# Side-chain swaps in an antibody Fv modelled against a LexA DNA-binding domain

An isoleucine in a loop stood out at this site, where it formed a hydrophobic patch with an isoleucine and a leucine from the first helix, bordered by charged residues. The target was the LexA repressor DNA-binding domain-containing protein of Bacillus sp. FJAT-26390. Every structure and outcome below was computed, and none was measured.

Target sequence: MDVIKRQDQILDFITSFISSNQHPPTVQQITDAVGLQSKSTTHGHLVRLKEKGILDWDYGDARTLRLVEDQVSE

Starting Fv: VH: EVKLQESGAELVKPGASVKLSCKASGYTFTSYYMDWVKQRPGQGLEWIGNIDPGNGETNYNEKFKNKATLTVDTSSSTAYMQLSSLTSDDSAVYYCARGIRNRVKNQNIGLEFWGQGTSVTVSS VL: DIVMTQSQKFMSTSVGDRVSITCKASQNILILLSWYQQKPGKSPKPLIYWHNKRITGVPDRFTGSRSGTDFTLTISNVQSEDLADYFCEQNFELPFTFGAGTKLELK

Here is the predicted structure of the unmutated complex.
């Protein structure tokens, strides 16, 4: 499976989940939704999405997972 | 208001060098990447590279790595691009552009404000 | 390098129409796509970033959308001031690359 395609699936799920539920999914919910074998693999994809500036979270707290929506204003 | 004021048109001879400037105002200069873009008639837009004025780090398009040198002077809020060993292929309009800052990614997610462009003409 | 293809070089339209300008990426770039407008003798102006987010001050008749690697800029209720060149740019990986542009002109 193409790694970027997997990240796209994860992003799509997170986006839809937050829109519907007004809170982020857990790492396990993401893992299950996209058919990955482990949370560790899912977390690796989340890190890559963070490196692209799309996602953020507070260190060690996946419940703070969020889309990076705001650009910095002057 | 955010403003990027580029230096005036340049008429130069082949083999020479030119240093273009881009003076920024209306925002915190060190908080945003400054990108440089080349436009030739009929050739579209080409990304040359960018510079982080906060730490001086540069990223170059490999195509321009031996052509362009990007620097900044933070005391005057001015970005510079030096073009070396000029040929007719370097005749173009050159823009500076301030990137859209993303609070997480240390790289641009688009170009928000553009200078007026500097025309460089290389002729014998 | 990621190639951004704008297959239509020219598009003819009339004031009041709805027009769609397309841009295809040579690989998956997620949502990291920008749109710019450029009028003759002027510098480009940003319209859209992250495929569908409007830059402040851009009229809501400009909308962006995505299907896989296919990106679309839609202009509803075209105005005469919308006649310009339109470029896409990928911001997924360095070097950033632009489409060749689409010129929107009157019939």
């Amino acid at each position: 499976m193409d790694v970027i395609k997997r990240q796209d699936q994860i992003l799509d799920f997170i986006t839809s989940f937050i829109s519907s539920n007004q809170h982020p999914p857990t790492v396990q919910q993401i893992t299950d939704a996209v058919g990955l074998q482990s949370k560790s693999t899912t977390h690796g994809h989340l890190v890559r999405l963070k490196e692209k500036g799309i996602l953020d979270w507070d260190y060690g707290d996946a419940r703070t997972l969020r889309l990076v929506e705001d650009q910095v204003s002057e | 208001e955010v403003k990027l004021q580029e230096s005036g048109a340049e008429l130069v001879k082949p083999g020479a060098s030119v240093k273009l400037s881009c003076k920024a105002s209306g925002y915190t200069f060190t908080s945003y990447y400054m990108d440089w873009v080349k436009q030739r008639p009929g050739q579209g837009l080409e990304w040359i590279g960018n510079i982080d004025p906060g730490n001086g780090e540069t990223n170059y398009n490999e195509k321009f790595k031996n052509k362009a040198t990007l620097t900044v002077d933070t005391s005057s809020s001015t970005a510079y691009m030096q073009l070396s060993s000029l040929t007719s292929d370097d005749s173009a309009v050159y823009y500076c552009a301030r990137g859209i800052r993303n609070r997480v990614k240390n790289q641009n997610i688009g170009l928000e404000f553009w200078g007026q462009g500097t025309s460089v003409t290389v002729s014998s | 390098d990621i190639v951004m293809t704008q297959s239509q070089k020219f598009m003819s339209t009339s004031v009041g129409d709805r027009v769609s300008i397309t841009c295809k990426a040579s690989q998956n770039i997620l949502i990291l796509l920008s749109w710019y407008q450029q009028k003759p003798g002027k510098s480009p102006k940003p319209l859209i970033y992250w495929h569908n987010k409007r830059i402040t001050g851009v009229p809501d008749r400009f909308t962006g959308s995505r299907s896989g690697t296919d990106f679309t800029l839609t202009i509803s209720n075209v105005q005469s001031e919308d006649l310009a060149d339109y470029f896409c740019e990928q911001n997924f990986e360095l070097p950033f690359t632009f489409g060749a542009g689409t010129k929107l002109e009157l019939k």

Numbering runs sequentially along each chain. Binder residues carry the prefix VH or VL, and unprefixed residues belong to the target. Each trial was compared with the reference, the best design up to that point.

## Trial 1: VL I31→P and VL W50→M

VL I31, in CDR-L1, rested on L11, and VL W50, in CDR-L2, covered G53, I54 and V68. With both swaps, the Fv ended up a stronger predicted binder and became the reference.

The proline reached I54 as well as L11, while the methionine kept only I54. VL L30 gained Q7, and framework residue VL Y49 gained D70. The smaller side chains may have let the loops settle around I54, although this trial could not divide the credit.

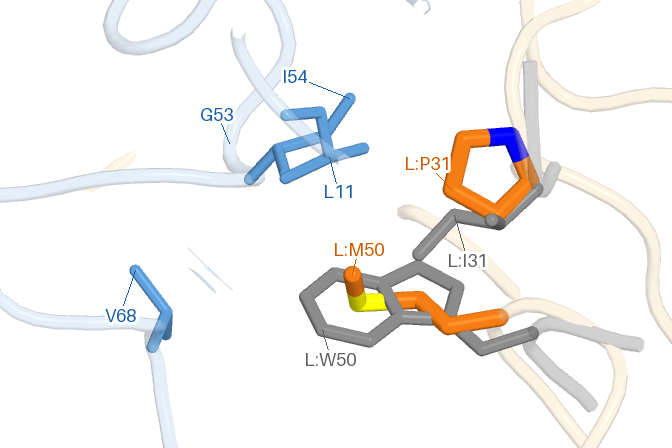
VL I31→P and VL W50→M beside target L11, G53, I54 and V68, with old side chains in gray, new ones in orange and target residues in blue. Only one of the repeated predictions is pictured each time, with dashes for its possible hydrogen bonds; the text goes by what most predictions agree on, which may be fewer bonds.

## Trial 2: VH E112→G and VL L30→F

VH E112, in CDR-H3, had no stable contact, whereas VL L30 lay against I4, Q7, D8 and I54. Binding of this variant was expected to fall far below that of the reference.

The glycine made no lasting contact, and the phenylalanine added L49 and K52. However, the pose moved, and VL L32 lost K52, VL M50 lost I54 and VL F92 lost I4. The ring may have displaced its neighbours, though the glycine could also have loosened CDR-H3.

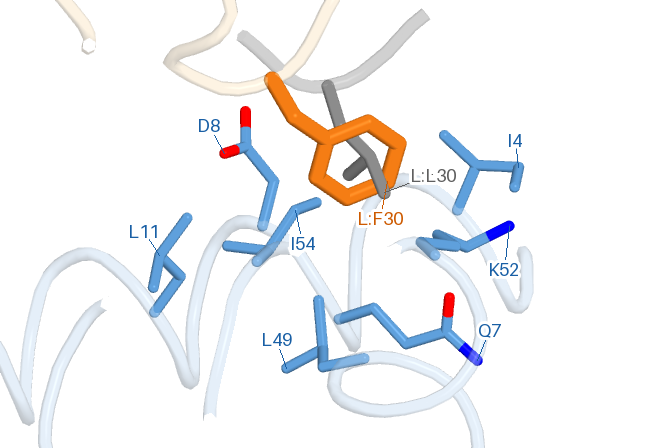
VL L30→F with target I4, Q7, D8, L11, L49, K52 and I54.

## Trial 3: VL L30→I and VL F92→Q

VL L30 bridged the first helix and I54. VL F92, in CDR-L3, touched I4 and K52, and its backbone hydrogen-bonded to K52. The model suggested that these swaps left affinity far lower than before.

No reliable pose emerged, so new contacts could not be assigned. Branching closer to the backbone at VL 30, or a polar amide replacing the ring at VL 92, might have spoiled the hydrophobic fit.

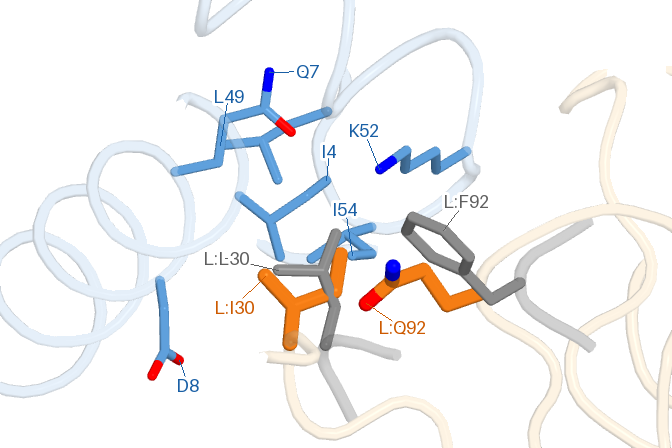
VL L30→I and VL F92→Q with target I4, Q7, D8, L49, K52 and I54.

## Trial 4: VL M50→W

VL M50 touched only I54. With tryptophan restored, the Fv ended up a weaker predicted binder.

The ring regained G53 and V68, and the shifted pose brought CDR-H1 to E74, but VL L30 lost Q7 and VL Y49 lost D70. This isolated a benefit of methionine in the presence of VL P31, probably because its slim, flexible chain allowed better seating.

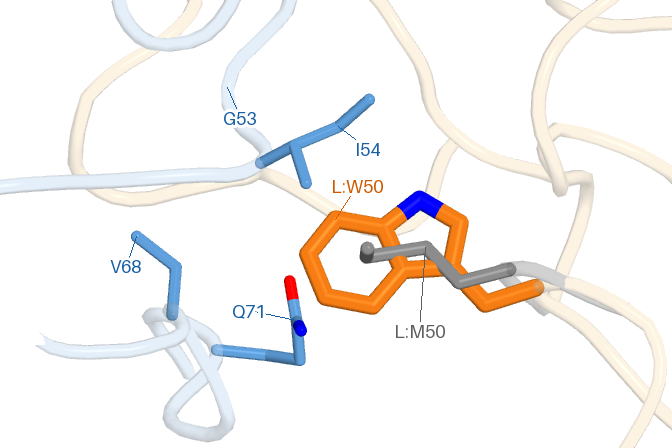
VL M50→W with target G53, I54, V68 and Q71.

## Trial 5: VH N106→Y and VL L32→F

VH N106, in CDR-H3, hydrogen-bonded to the E51 backbone, and VL L32 sat against K52 and I54. With the two swaps, binding was expected to decrease.

The tyrosine found no steady partner. The phenylalanine kept both contacts, but the pose changed, separating VL L30 from Q7 and VL M50 from I54 and breaking the VL F92 hydrogen bond. Crowding near I54 was a plausible cause, though neither swap was tested alone.

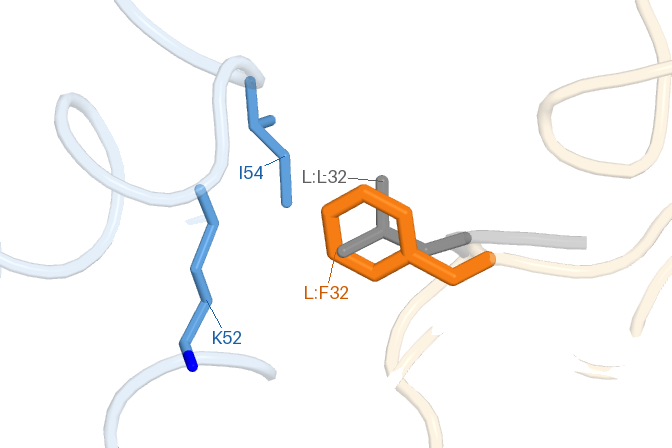
VL L32→F with target K52 and I54.

## Trial 6: VL Y49→R

VL Y49 lay along D70 and Q71 and hydrogen-bonded to the Q71 backbone. The model suggested that arginine left affinity about where it was, and the reference stood.

In a shifted pose, the arginine retained only D70. A long, positive side chain near this acidic stretch may have offset the loss of Q71.

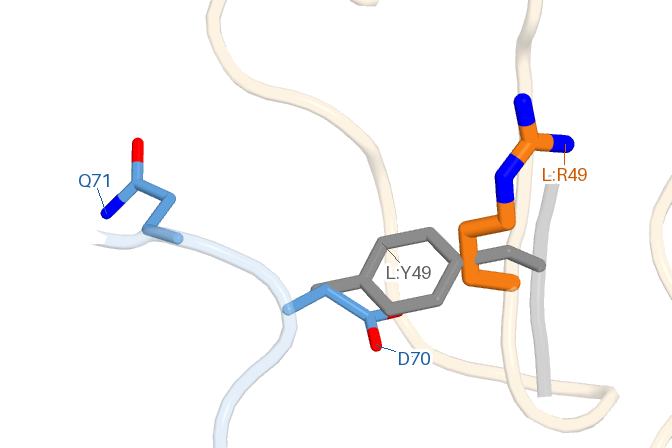
VL Y49→R with target D70 and Q71.

## Trial 7: VH R101→Y and VL K53→R

VH R101, in CDR-H3, contacted G53, V68 and D70, with a hydrogen bond to the G53 backbone and a salt bridge to D70. VL K53, in CDR-L2, only grazed V68 and E69. The double swap gave a weaker predicted binder.

The tyrosine merely brushed D70 and Q71, while the new arginine hydrogen-bonded to the V68 backbone. Lost polar contacts, a poorly fitting ring or the change at VL 53 could each have contributed.

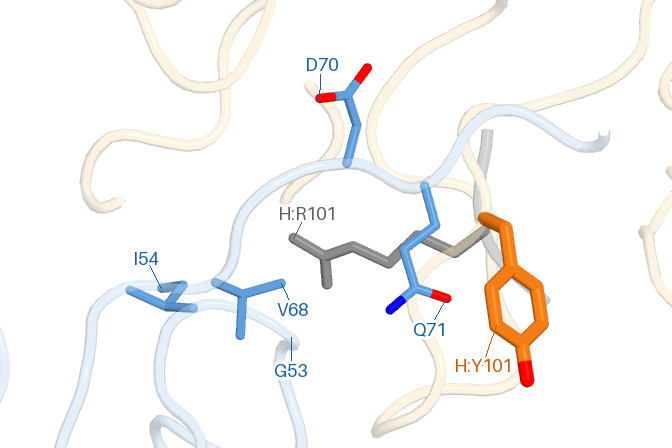
VH R101→Y with target G53, I54, V68, D70 and Q71.

## Trial 8: VH N106→G

This swap removed the side chain that hydrogen-bonded to the E51 backbone. Binding was expected to stay roughly level with the reference, which was retained.

The pose shifted, and the glycine only skimmed E51. The hydrogen bond thus appeared dispensable, and its loss alone was unlikely to explain trial 5.

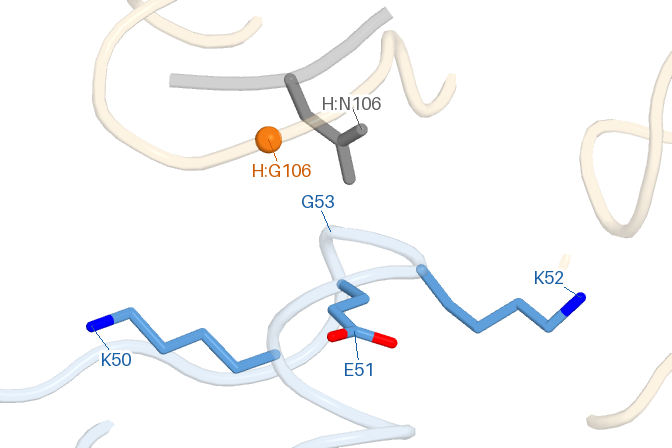
VH N106→G with target K50, E51, K52 and G53.

## Trial 9: VH R101→L

VH R101, the partner of G53, V68 and D70, was now changed alone. The model suggested that leucine left affinity essentially unchanged, and the swap was not kept.

The leucine touched only V68, and VL Y49 lost D70. The salt bridge seemed to add little, as is common when water competes for exposed charges. The decline in trial 7 therefore more likely came from the tyrosine or from VL K53→R.

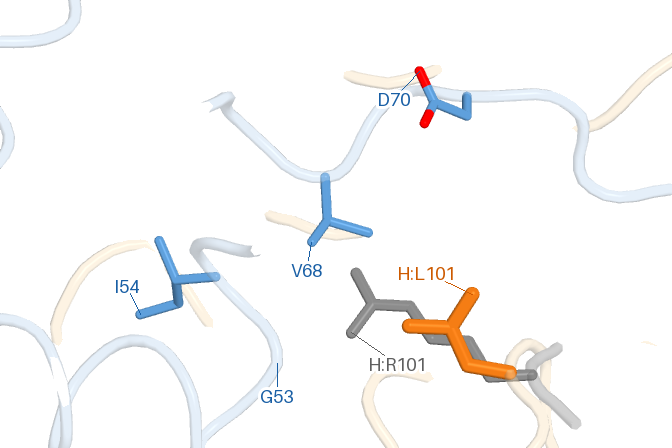
VH R101→L with target G53, I54, V68 and D70.

## Trial 10: VL Y49→L

VL Y49 contacted D70 and Q71 in the reference. With leucine in its place, the Fv ended up a weaker predicted binder.

The pose moved, and the leucine held no lasting contact. Since arginine had been tolerated, the position appeared to need reach and perhaps a polar tip, rather than a ring.

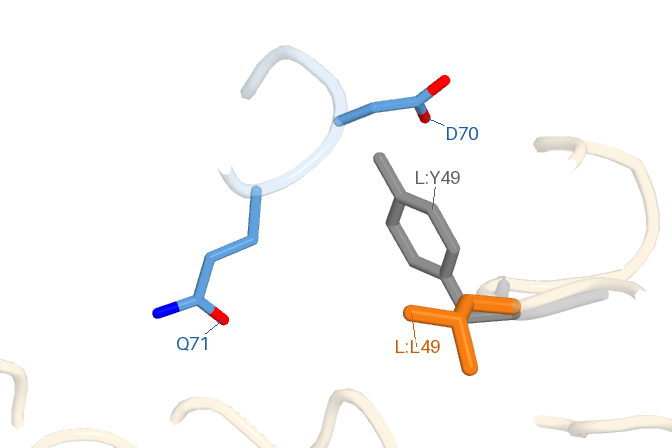
VL Y49→L with target D70 and Q71.

## Trial 11: VH E112→N

VH E112 had no consistent partner on the target. For the asparagine variant, binding was expected to remain about level, so the reference stayed.

The asparagine grazed V72, VL Y49 traded its packing against D70 for a hydrogen bond to that residue's backbone, and VH R103 approached the like-charged R66. The negative charge at VH 112 appeared unnecessary.

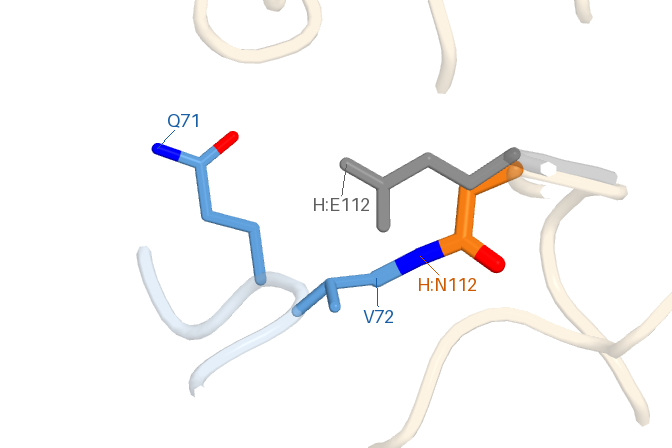
VH E112→N with target Q71 and V72.

## Trial 12: VL M50→R and VL F92→Y

VL M50 leaned on I54, while VL F92 touched I4 and K52. The model suggested that the pair of swaps left affinity much lower.

The tyrosine preserved the phenylalanine's contacts, including the backbone hydrogen bond. The arginine left I54 and bonded to the G53 backbone, and the pose shifted. Replacing hydrophobic cover with a charge was the likelier cause, although the added hydroxyl could not be excluded.

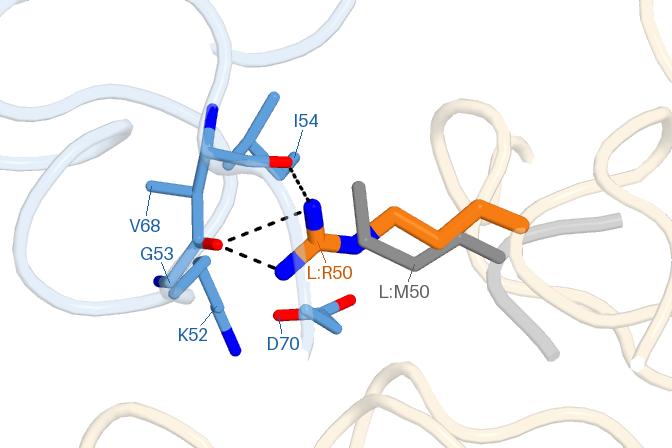
VL M50→R with target K52, G53, I54, V68 and D70.

## Trial 13: VL L30→M

VL L30 fitted among I4, Q7, D8 and I54. The methionine variant ended up a weaker predicted binder.

Methionine kept I4 and Q7 and reached L49, but gave up D8 and I54. VH R103 also met D56 and neared R66. Together with trials 2 and 3, this suggested that leucine's shape mattered beyond its hydrophobicity.

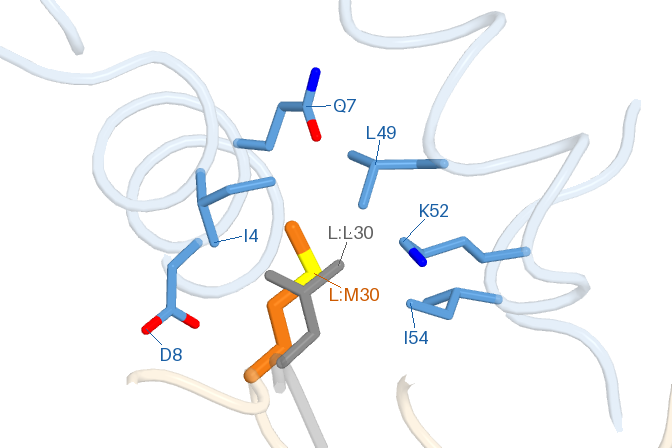
VL L30→M with target I4, Q7, D8, L49, K52 and I54.

## Trial 14: VL M50→L and VL F92→W

VL M50 covered I54, and VL F92 lay against I4 and K52. With both replaced, binding was expected to drop below that of the reference.

The leucine touched I54 and V68, and the tryptophan kept the existing contacts. New hydrogen bonds joined VH E112 to Q71 and VL Y49 to the E69 backbone. These contacts did not explain the decline, which could not be assigned to either swap.

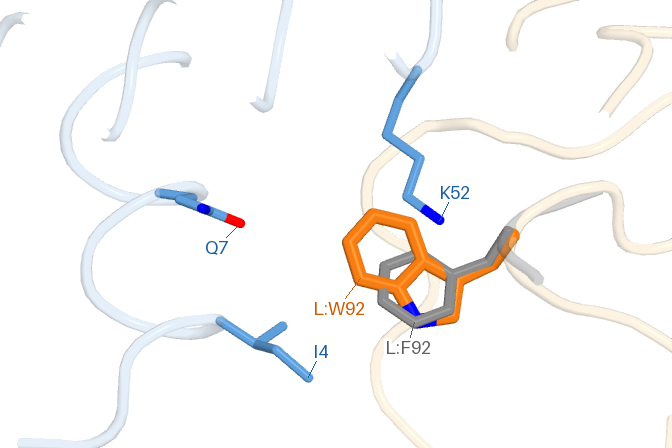
VL F92→W with target I4, Q7 and K52.

## Trial 15: VL P31→D

VL P31 nestled against L11 and I54. The model suggested that aspartate left affinity far lower than before.

The variant yielded no dependable pose. A carboxylate would be costly to bury against these hydrophobic residues and might be repelled by nearby D8. Losing proline may also have relaxed CDR-L1.

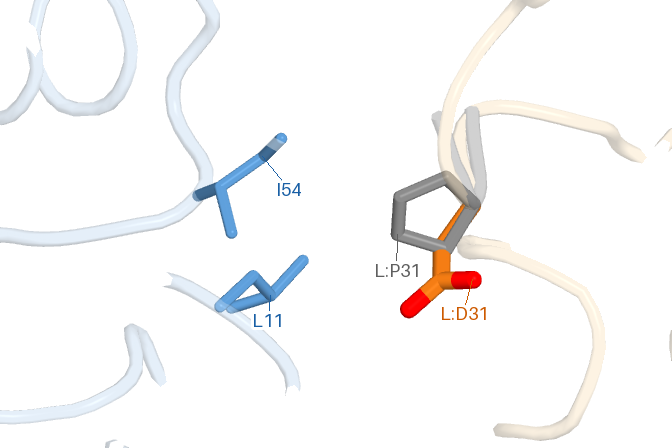
VL P31→D, overlaid on the reference pose, with target L11 and I54.

## Trial 16: VH I109→L

VH I109, in CDR-H3, made only glancing contact with K52 and D70. With leucine, the Fv ended up a stronger predicted binder and became the reference.

The leucine lightly touched K52 and G53, and VH N102 gained a hydrogen bond to the G53 backbone. VL Y49 lost D70, and VH R103 neared R66. The benefit may have come indirectly from loop shape, but the new bond was not a sufficient explanation, having also appeared in trials 2 and 5.

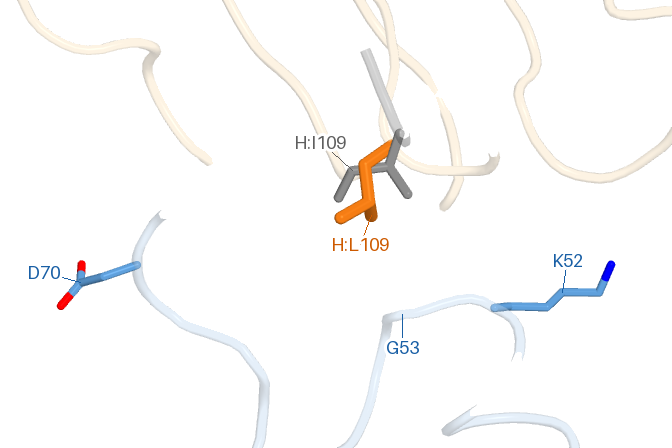
VH I109→L with target K52, G53 and D70.

## Trial 17: VH Y32→G

VH Y32, in CDR-H1, rested against the C-terminal E74. With glycine there, binding was expected to decrease from that of the new reference.

The glycine had no stable contact, and VL K53 lost a salt bridge to E69, although VL Y49 regained D70. The ring may have steadied the target's tail or supported the neighbouring binder loops.

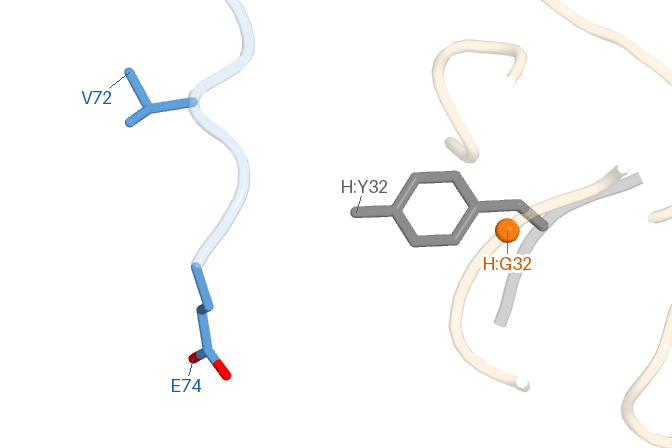
VH Y32→G with target V72 and E74.

## The final design

The best design came from trial 16 and carried VL I31→P, VL W50→M and VH I109→L. Its predicted binding was far better than that of the starting Fv, and its interface was modelled with moderate confidence.

Final Fv: VH: EVKLQESGAELVKPGASVKLSCKASGYTFTSYYMDWVKQRPGQGLEWIGNIDPGNGETNYNEKFKNKATLTVDTSSSTAYMQLSSLTSDDSAVYYCARGIRNRVKNQNLGLEFWGQGTSVTVSS VL: DIVMTQSQKFMSTSVGDRVSITCKASQNILPLLSWYQQKPGKSPKPLIYMHNKRITGVPDRFTGSRSGTDFTLTISNVQSEDLADYFCEQNFELPFTFGAGTKLELK

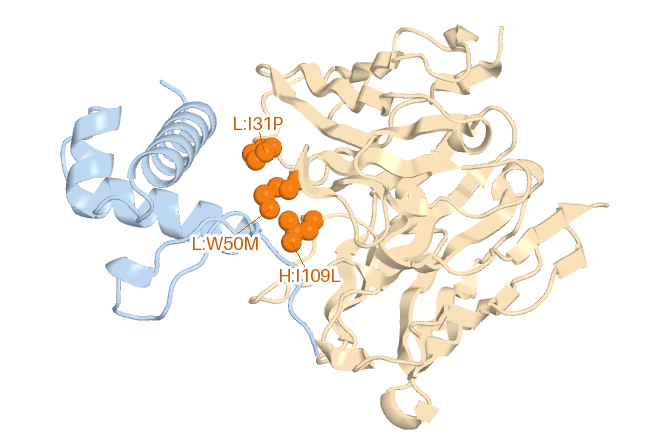
The whole final complex, with the target in pale blue, the binder in pale orange and the side chains that differ from the start as orange spheres.

## What the predictions favored

The predictions favored close hydrophobic cover of I54, I4 and L11. Leucine at VL 30 bridged the helix and I54, proline at VL 31 met L11 and I54, and flexible methionine suited VL 50. VL L32 and VL F92 completed the patch beside K52, though neither was changed alone. At its edge, VL N28 and VL R66 offered D8 a hydrogen bond and a salt bridge, both untested.

Toward the target's tail, the predictions favored a long, polar-tipped side chain at VL 49 and tyrosine over glycine at VH 32. In CDR-H3, leucine was preferred to isoleucine at VH 109, while VH 101, 106 and 112 each tolerated a swap.

The changes to avoid were a charge facing L11 and I54 and, less certainly where swaps were paired, larger rings around I54 or a polar replacement for VL F92. Added contacts alone did not signal better predicted binding, particularly when they displaced the light chain from this patch.